# Substitutions in a nanobody directed at Nocardia immunity protein 8

Target, immunity protein 8 from Nocardia: MKAELKAINSPDADLQPGSLEGRDAIAVQFLAGLRGMEGEESFDLLVCTPRWIAEQVNRTGWIVGRHKLIVDRIDLDAVTQYLRGYIAGLDEPSWPELAAKLGRIGMWEFEDYRDRG

Starting nanobody, numbered sequentially along the chain: QVQLVESGGGMVQPGGSLRLSCAASGFILSRNYMSWVRRAPGKGPEWVSSILGLLEYELYADSVKGRFTISRDNAKNTLYLQMNSLKPEDTALYYCAKDNLSRSYSVHDWGQGTQVTVSS

This is the structural model for those sequences.
């Protein structure tokens, strides 16, 4: 089964109209689902620079590296191109397996979700 | 029904501190992108800070970095903005915003705002 990118946006960039030049980090949400089918699920990603990483490490001593895309500068078009390439390379037996692979890049909205009985 | 109610604004002298609160209802605050945005007199909206859902990362505008701290209390479903070393240019109406996970561009729910005035 193949996945595809359905949409991508940045909630915090939308709240500050203008250039992203000079930003060291932005929140990105991407929506993905099965190729050619309706339906999507969301994945949360921090796009950040080595400078932002260094600032966080200096402040707290450490950061967890999951769900981050580290870039030399913030460029949402470049992020979109990367995500399309990554998603296009996936082929898994089921949506949950595709979503687990997408979850290596962004935090899947159902990551660690459990249906209580 | 999503509701956001800001409080904690007031008048303070330069160098002072305030803590803003945003009480949320109708959704789980910790699973959503939450932001503080401000509007100074005669100016458009300016993004101040965000906290990223379950990722628990905090983002700050350069103008407030090191002075403001965003946080939340998940048990109270409340977002906070601790504002230290306040300056006259921080004078604004401060809003709490929830990003809606819609396919439309960043449709946000907003509170009514709370006024912060920094003057001698």
């Amino acid at each position: 089964m193949k996945a595809e990118l359905k949409a991508i946006n940045s909630p915090d960039a939308d709240l500050q109209p203008g250039s992203l030049e000079g930003r060291d980090a932005i929140a990105v949400q991407f929506l993905a689902g099965l190729r050619g089918m309706e339906g999507e699920e969301s994945f949360d990603l921090l796009v950040c620079t080595p400078r932002w990483i260094a600032e966080q490490v200096n402040r707290t001593g450490w950061i967890v590296g999951r769900h981050k895309l580290i870039v030399d500068r913030i460029d949402l078009d470049a992020v979109t191109q990367y995500l399309r390439g990554y998603i296009a390379g996936l082929d898994e037996p089921s949506w949950p397996e595709l979503a687990a692979k997408l979850g290596r890049i962004g935090m899947w909205e159902f990551e660690d979700y459990r249906d209580r009985g | 029904q999503v509701q956001l109610v800001e409080s904690g604004g007031g008048m303070v002298q330069p160098g002072g501190s305030l803590r803003l609160s945003c009480a949320a209802s109708g959704f789980i605050l910790s699973r959503n992108y939450m932001s503080w945005v401000r509007r100074a007199p005669g100016k458009g909206p300016e993004w101040v800070s965000s906290i990223l859902g379950l990722l628990e990362y905090e983002l700050y505008a350069d103008s407030v970095k090191g002075r403001f701290t965003i946080s939340r209390d998940n048990a109270k479903n409340t977002l906070y903005l601790q504002m230290n070393s306040l300056k006259p240019e921080d004078t604004a109406l401060y809003y709490c915003a929830k990003d809606n996970l819609s396919r439309s561009y960043s449709v946000h729910d907003w509170g009514q705002g709370t006024q912060v005035t920094v003057s001698s």

All structures and binding effects described here are computed predictions, not measurements.

Trial 1. The substitution p.Ser35His enlarges a CDR1 residue that only grazes target Leu15. The modelled interface is essentially unchanged, and the starting design remains the reference. His35 rests against target Pro11 and Leu15, but binder Val37 loses Leu15 and binder Tyr33 loses its hydrogen bond to the backbone of target Val28. The gains and losses may cancel.

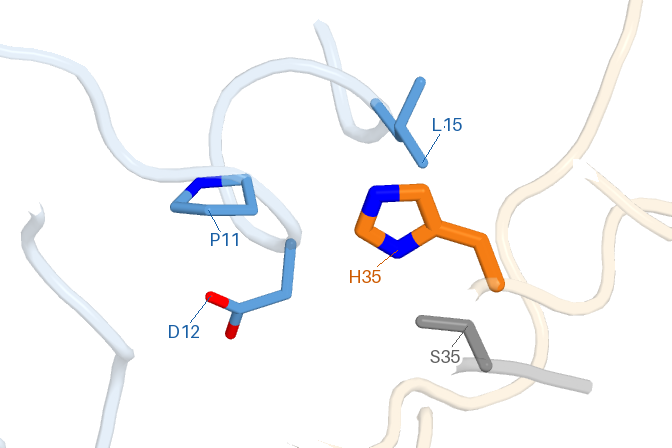
The p.Ser35His site, with the old side chain in gray, the new one in orange, and target Pro11, Asp12 and Leu15 in blue. Dashes in these pictures mark polar contacts in a single prediction; only those that persist from model to model count as bonds in the text.

Trial 2. In CDR3, p.Asp99Tyr replaces an acidic residue lying against target Pro11. The modelled interface improves greatly, and this variant becomes the reference. Tyr99 keeps the proline contact and adds a hydrogen bond to target Asn9, while binder Leu101 reaches target Ala7. The ring probably suits the nonpolar proline surface while placing its hydroxyl near a polar partner. Removing a negative charge near target Asp14 may also help.

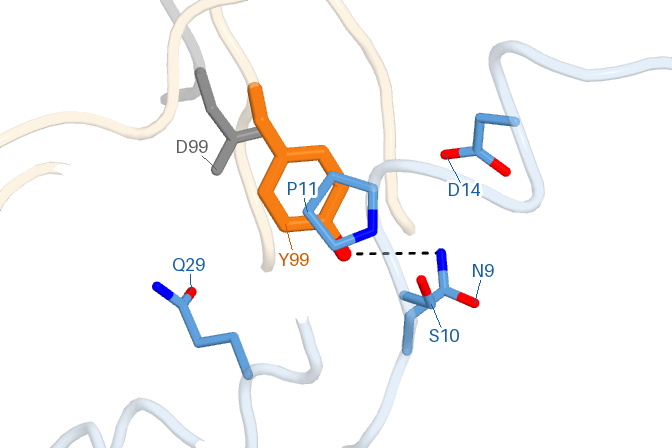
The p.Asp99Tyr site with target Asn9, Pro11, Asp14 and Gln29.

Trial 3. Binder Leu101, in CDR3, touches Ala7, Gln29 and Leu31 on the target's strands, and p.Leu101Phe makes it aromatic. The modelled interface improves, so Phe101 is carried forward. The ring retains those partners and adds target Ile8 and Asn9. Broader coverage of the strands may explain the gain, although the value of such an extension can depend on the surrounding interface.

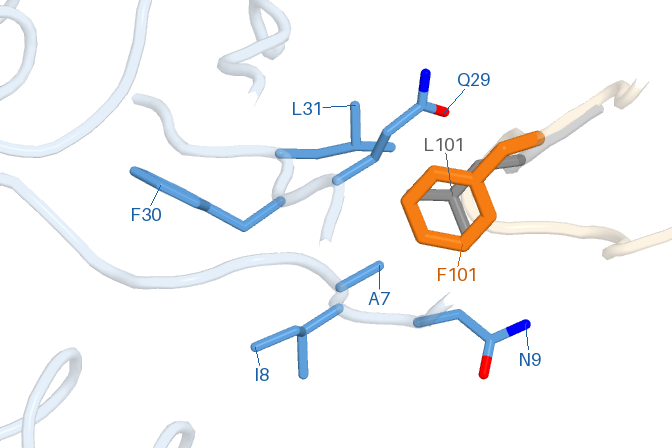
Target Ala7, Ile8, Asn9, Gln29 and Leu31 around p.Leu101Phe.

Trial 4. The CDR2 substitution p.Leu55Phe alters a residue in contact with target Asp44, Leu45, His67 and Met107. The result is an improved modelled interface and a new reference. Phe55 keeps these neighbours and also reaches target Leu46. The nanobody settles differently: its Arg31 hydrogen-bonds to the backbone of target Glu109 and its Tyr33 to target Gln16, while its Val37, Trp47 and Leu52 give up some packing. The benefit could come from the larger ring, the repositioning, or both.

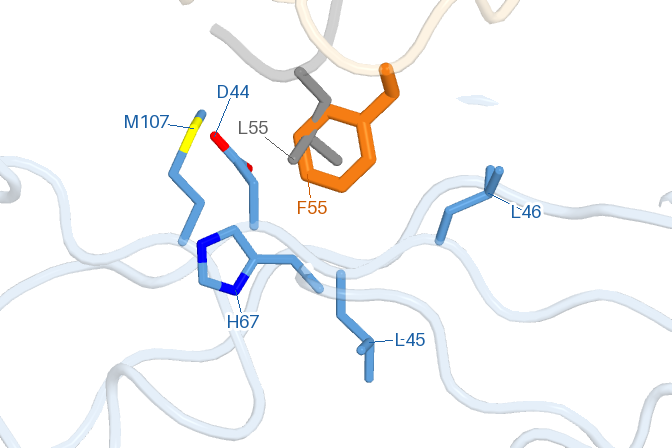
The p.Leu55Phe site with target Asp44, Leu45, Leu46, His67 and Met107.

Trial 5. With p.Tyr57Ile, a branched aliphatic residue replaces a CDR2 tyrosine. In the reference, Tyr57 lies against target Asp12, Ala25, Ile26, Ala27 and Leu46, and hydrogen-bonds to Asp12 and the Ala25 backbone. The modelled interface deteriorates sharply, and Tyr57 stays. Ile57 touches only target Leu46 and Trp52, and the nanobody moves, losing the hydrogen bonds gained in trial 4. Isoleucine has neither a broad ring nor a hydroxyl, so it probably cannot bridge this mixed polar and nonpolar patch.

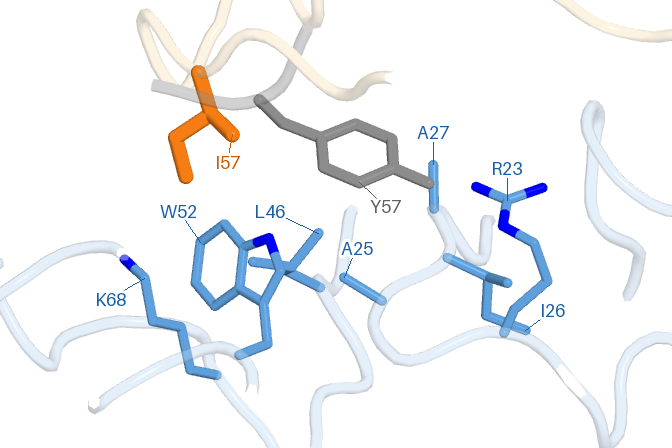
A view of p.Tyr57Ile beside target Ala25, Ile26, Ala27, Leu46 and Trp52.

Trial 6. In CDR1, p.Tyr33Asn shortens a side chain that contacts target Pro11, Asp12 and Ala27 and hydrogen-bonds to Asp12 and Gln16. A large deterioration of the modelled interface follows, and the reference is retained. The prediction cannot place this variant reliably on the target, so no new contacts can be assigned. Asparagine can form hydrogen bonds, but presumably lacks the reach and packing surface needed here.

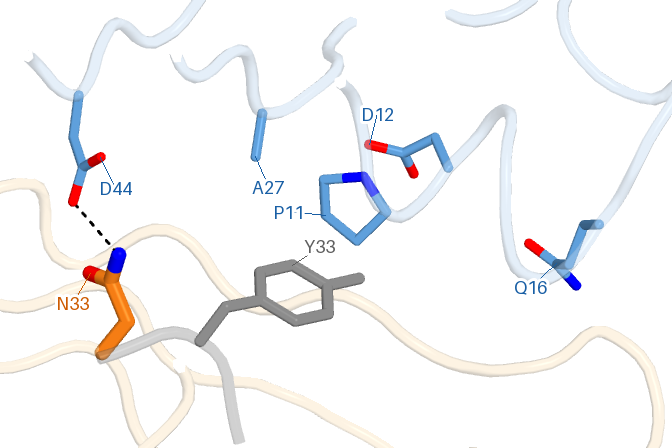
The p.Tyr33Asn site with target Pro11, Asp12, Gln16, Ala27 and Asp44.

Trial 7. Binder Leu52, in CDR2, makes only marginal contact with target Ala27, and p.Leu52Met gives it a longer, more flexible side chain. The modelled interface holds about level, so the reference keeps leucine. Met52 reaches target Asp44 without evident benefit. Its similar bulk and hydrophobicity probably make it an adequate stand-in.

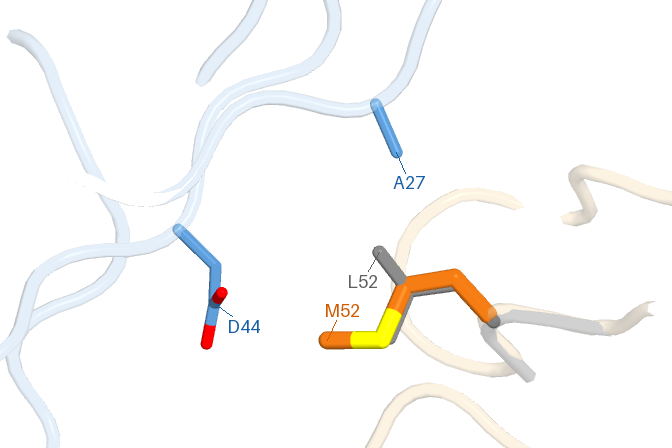
Target Ala27 and Asp44 beside p.Leu52Met.

Trial 8. The substitution p.Phe101Leu restores the starting CDR3 residue, removing a ring that covers target Ala7, Ile8, Asn9, Gln29 and Leu31. Little changes in the modelled interface, and Phe101 remains in the reference. Leu101 holds all these partners except Asn9, and binder Arg103 gains contact with target Lys6. The advantage of phenylalanine in trial 3 thus appears to depend on context: with binder Phe55 present, leucine also reaches target Ile8 and serves about as well.

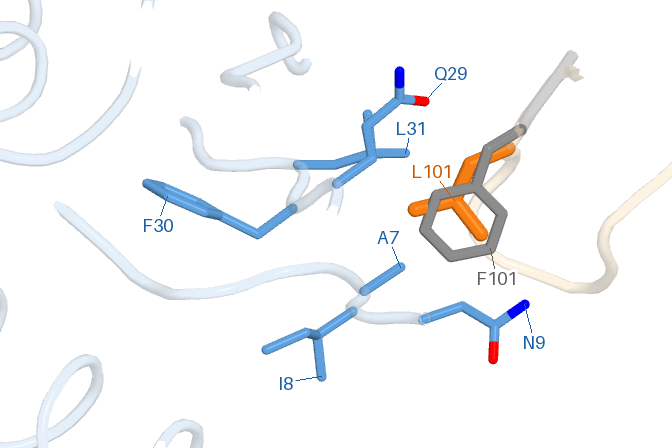
The p.Phe101Leu site with target Ala7, Ile8, Asn9, Gln29 and Leu31.

Trial 9. At the adjacent CDR3 position, p.Ser102Leu replaces a serine that brushes target Leu31 and Glu40. The modelled interface neither improves nor deteriorates appreciably, and the substitution is not adopted. Leu102 finds no consistent partner on the target, which suggests that added hydrophobic bulk goes unused here.

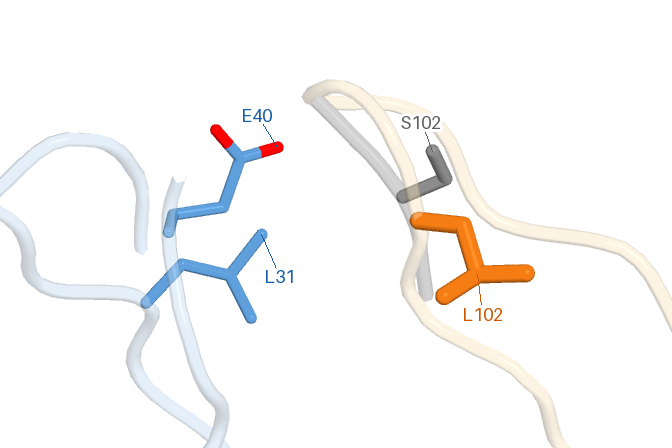
A view of p.Ser102Leu near target Leu31 and Glu40.

Trial 10. Binder His108, in CDR3, sits against target Asp14 and Leu15, and p.His108Lys exchanges its ring for a flexible, positively charged chain. The modelled interface deteriorates severely, so His108 is kept. Lys108 makes no stable target contact despite the nearby aspartate. Although some contacts form elsewhere, binder Ser106 and Tyr33 lose their hydrogen bonds to target Asp14 and Gln16, respectively, and binder Trp110 leaves target Leu15. The compact ring may organize this patch in a way that opposite charge alone cannot.

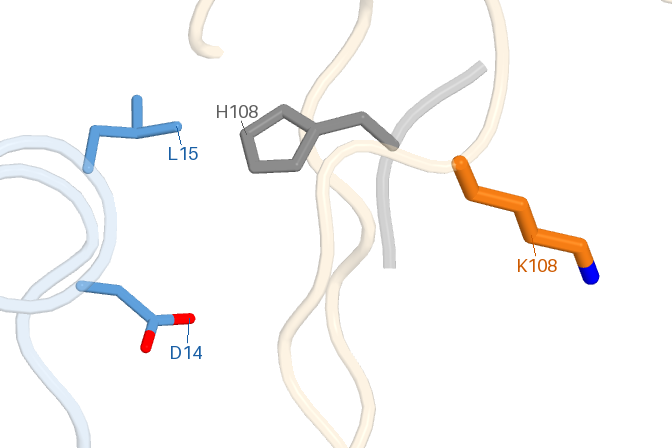
The p.His108Lys site with target Asp14 and Leu15.

Trial 11. In CDR2, p.Leu52Thr puts a smaller, polar residue in place of the leucine that skims target Ala27. The modelled interface deteriorates greatly, and the reference stands. Thr52 makes equally slight contact, but the nanobody shifts, and its Arg31 and Tyr33 lose their hydrogen bonds to target Glu109 and Gln16. New packing, including binder Tyr57 against target Trp52, does not compensate. Since methionine is tolerated, position 52 probably needs hydrophobic bulk to support the neighbouring binder residues.

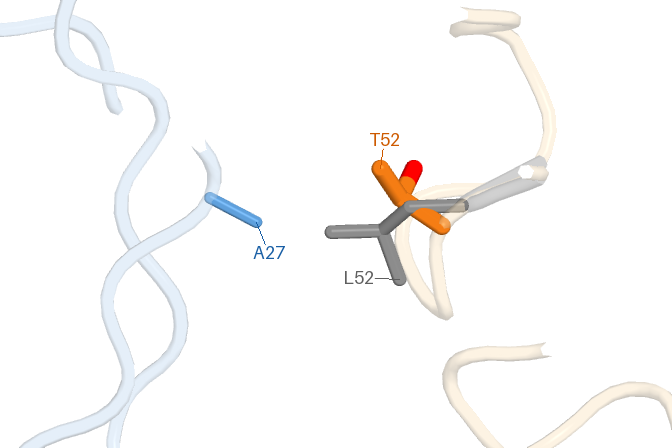
Target Ala27 beside p.Leu52Thr.

Trial 12. The substitution p.Tyr99Leu replaces the CDR3 tyrosine, which now touches target Pro11, Asp14 and Gln29 and hydrogen-bonds to Asn9. Deterioration of the modelled interface is large, and Tyr99 is retained. Leu99 keeps only Pro11 of these partners and meets target Leu15, while binder His108 loses its own contact with Leu15. The branched side chain may therefore both forfeit the tyrosine's interactions and disturb a neighbour.

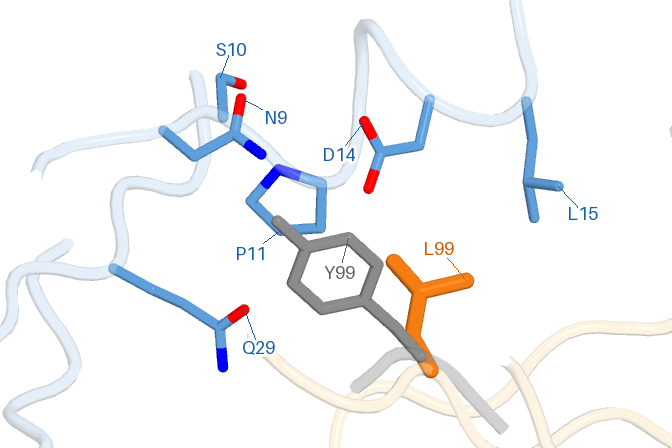
The p.Tyr99Leu site with target Asn9, Pro11, Asp14, Leu15 and Gln29.

Trial 13. In CDR1, p.Arg31Ile removes an arginine that lies against target Met107 and hydrogen-bonds to the backbone of target Glu109. The modelled interface fares about the same, leaving the reference as it is. Ile31 loses both interactions and only just reaches target Asp44. The arginine's contacts seem to contribute little, perhaps because fixing a long, flexible side chain in place offsets their benefit.

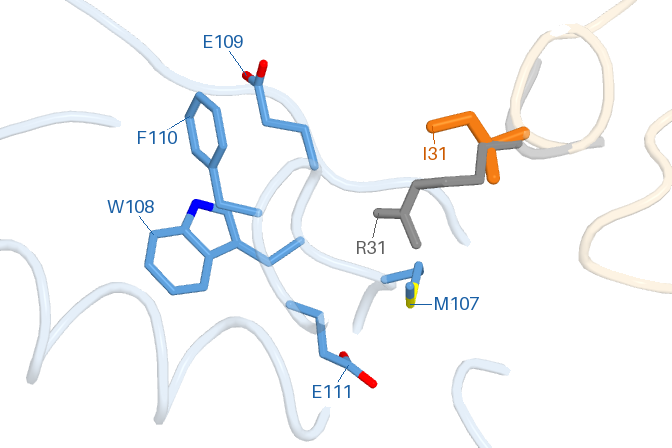
A view of p.Arg31Ile beside the target loop from Met107 to Glu111.

Trial 14. Binder Ser50, in CDR2, lightly touches target Gln16, and p.Ser50Asn introduces a larger polar group there. The modelled interface deteriorates, and serine stays. Asn50 contacts target Leu15, but among several rearrangements binder Tyr33 and Trp47 both lose their interactions with target Gln16. Crowding by the amide is a plausible cause.

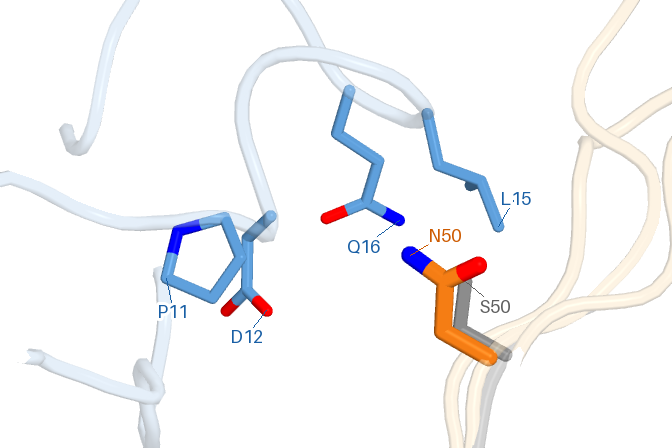
Target Pro11, Asp12, Leu15 and Gln16 around p.Ser50Asn.

Trial 15. With p.Tyr99Phe, the CDR3 residue keeps its ring but sheds the hydroxyl; the tyrosine hydrogen-bonds to target Asn9 and touches Pro11, Asp14 and Gln29. Relative to the reference, the modelled interface deteriorates, and the variant is set aside. Phe99 still meets target Pro11 and Asp14 but loses Asn9 and Gln29. Because only the hydroxyl differs, its hydrogen bond likely accounts for part of tyrosine's advantage.

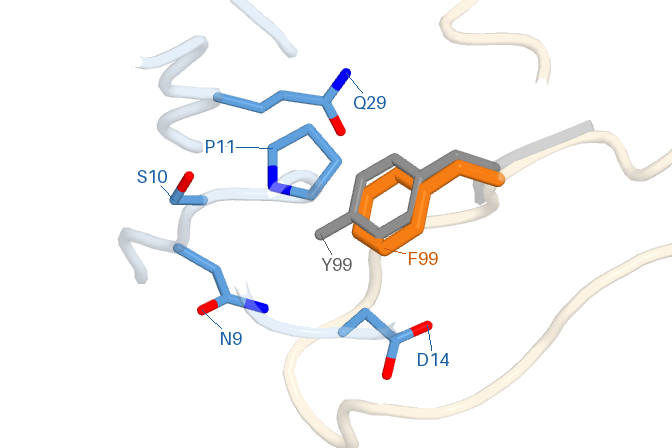
The p.Tyr99Phe site with target Asn9, Pro11, Asp14 and Gln29.

Trial 16. The substitution p.Tyr99Ala cuts the same side chain, with its contacts to target Asn9, Pro11, Asp14 and Gln29, back to a methyl group. The modelled interface deteriorates, and the reference keeps tyrosine. Ala99 scarcely reaches target Pro11, so lost packing and hydrogen bonding probably explain the decline. The penalty is smaller than with leucine, suggesting that an ill-fitting side chain costs more here than empty space.

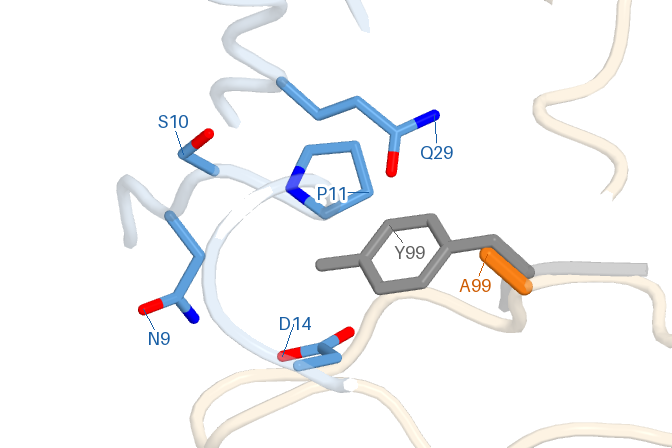
A view of p.Tyr99Ala beside target Asn9, Pro11, Asp14 and Gln29.

The best design overall is the trial 4 variant, which carries p.Leu55Phe, p.Asp99Tyr and p.Leu101Phe. Its modelled interface is greatly improved over that of the starting nanobody and is predicted with confidence.

Final sequence: QVQLVESGGGMVQPGGSLRLSCAASGFILSRNYMSWVRRAPGKGPEWVSSILGLFEYELYADSVKGRFTISRDNAKNTLYLQMNSLKPEDTALYYCAKYNFSRSYSVHDWGQGTQVTVSS

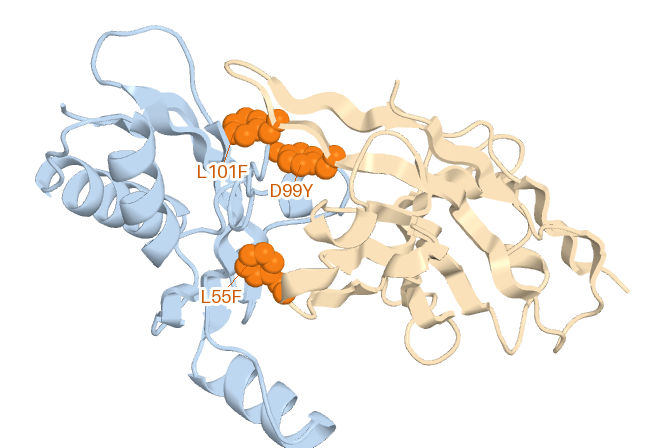
The whole final complex, with the target in pale blue, the binder in pale orange, and the side chains from p.Leu55Phe, p.Asp99Tyr and p.Leu101Phe as orange spheres.

Against this target, the predictions favor side chains that combine ring packing with hydrogen bonding. Binder Tyr33 spans target Pro11, Asp12 and Gln16, binder Tyr57 links target Asp12 to the strand at Ala25, and binder Tyr99 covers target Pro11 while bonding to Asn9. Binder position 55 does better with phenylalanine than leucine near target Leu46, His67 and Met107, and once Phe55 is present, either residue serves at position 101. Histidine at binder position 108 suits target Asp14 and Leu15.

Residues with little direct contact also matter: the predictions favor a sizeable hydrophobic residue, leucine or methionine, at binder position 52 and a small serine at 50. Binder positions 31, 35 and 102 accept the substitutions tried without predicted gain. The changes to avoid, according to the models, are removing the rings at binder positions 33, 57 and 99, dropping the hydroxyl at 99, and introducing lysine at 108, threonine at 52 or asparagine at 50.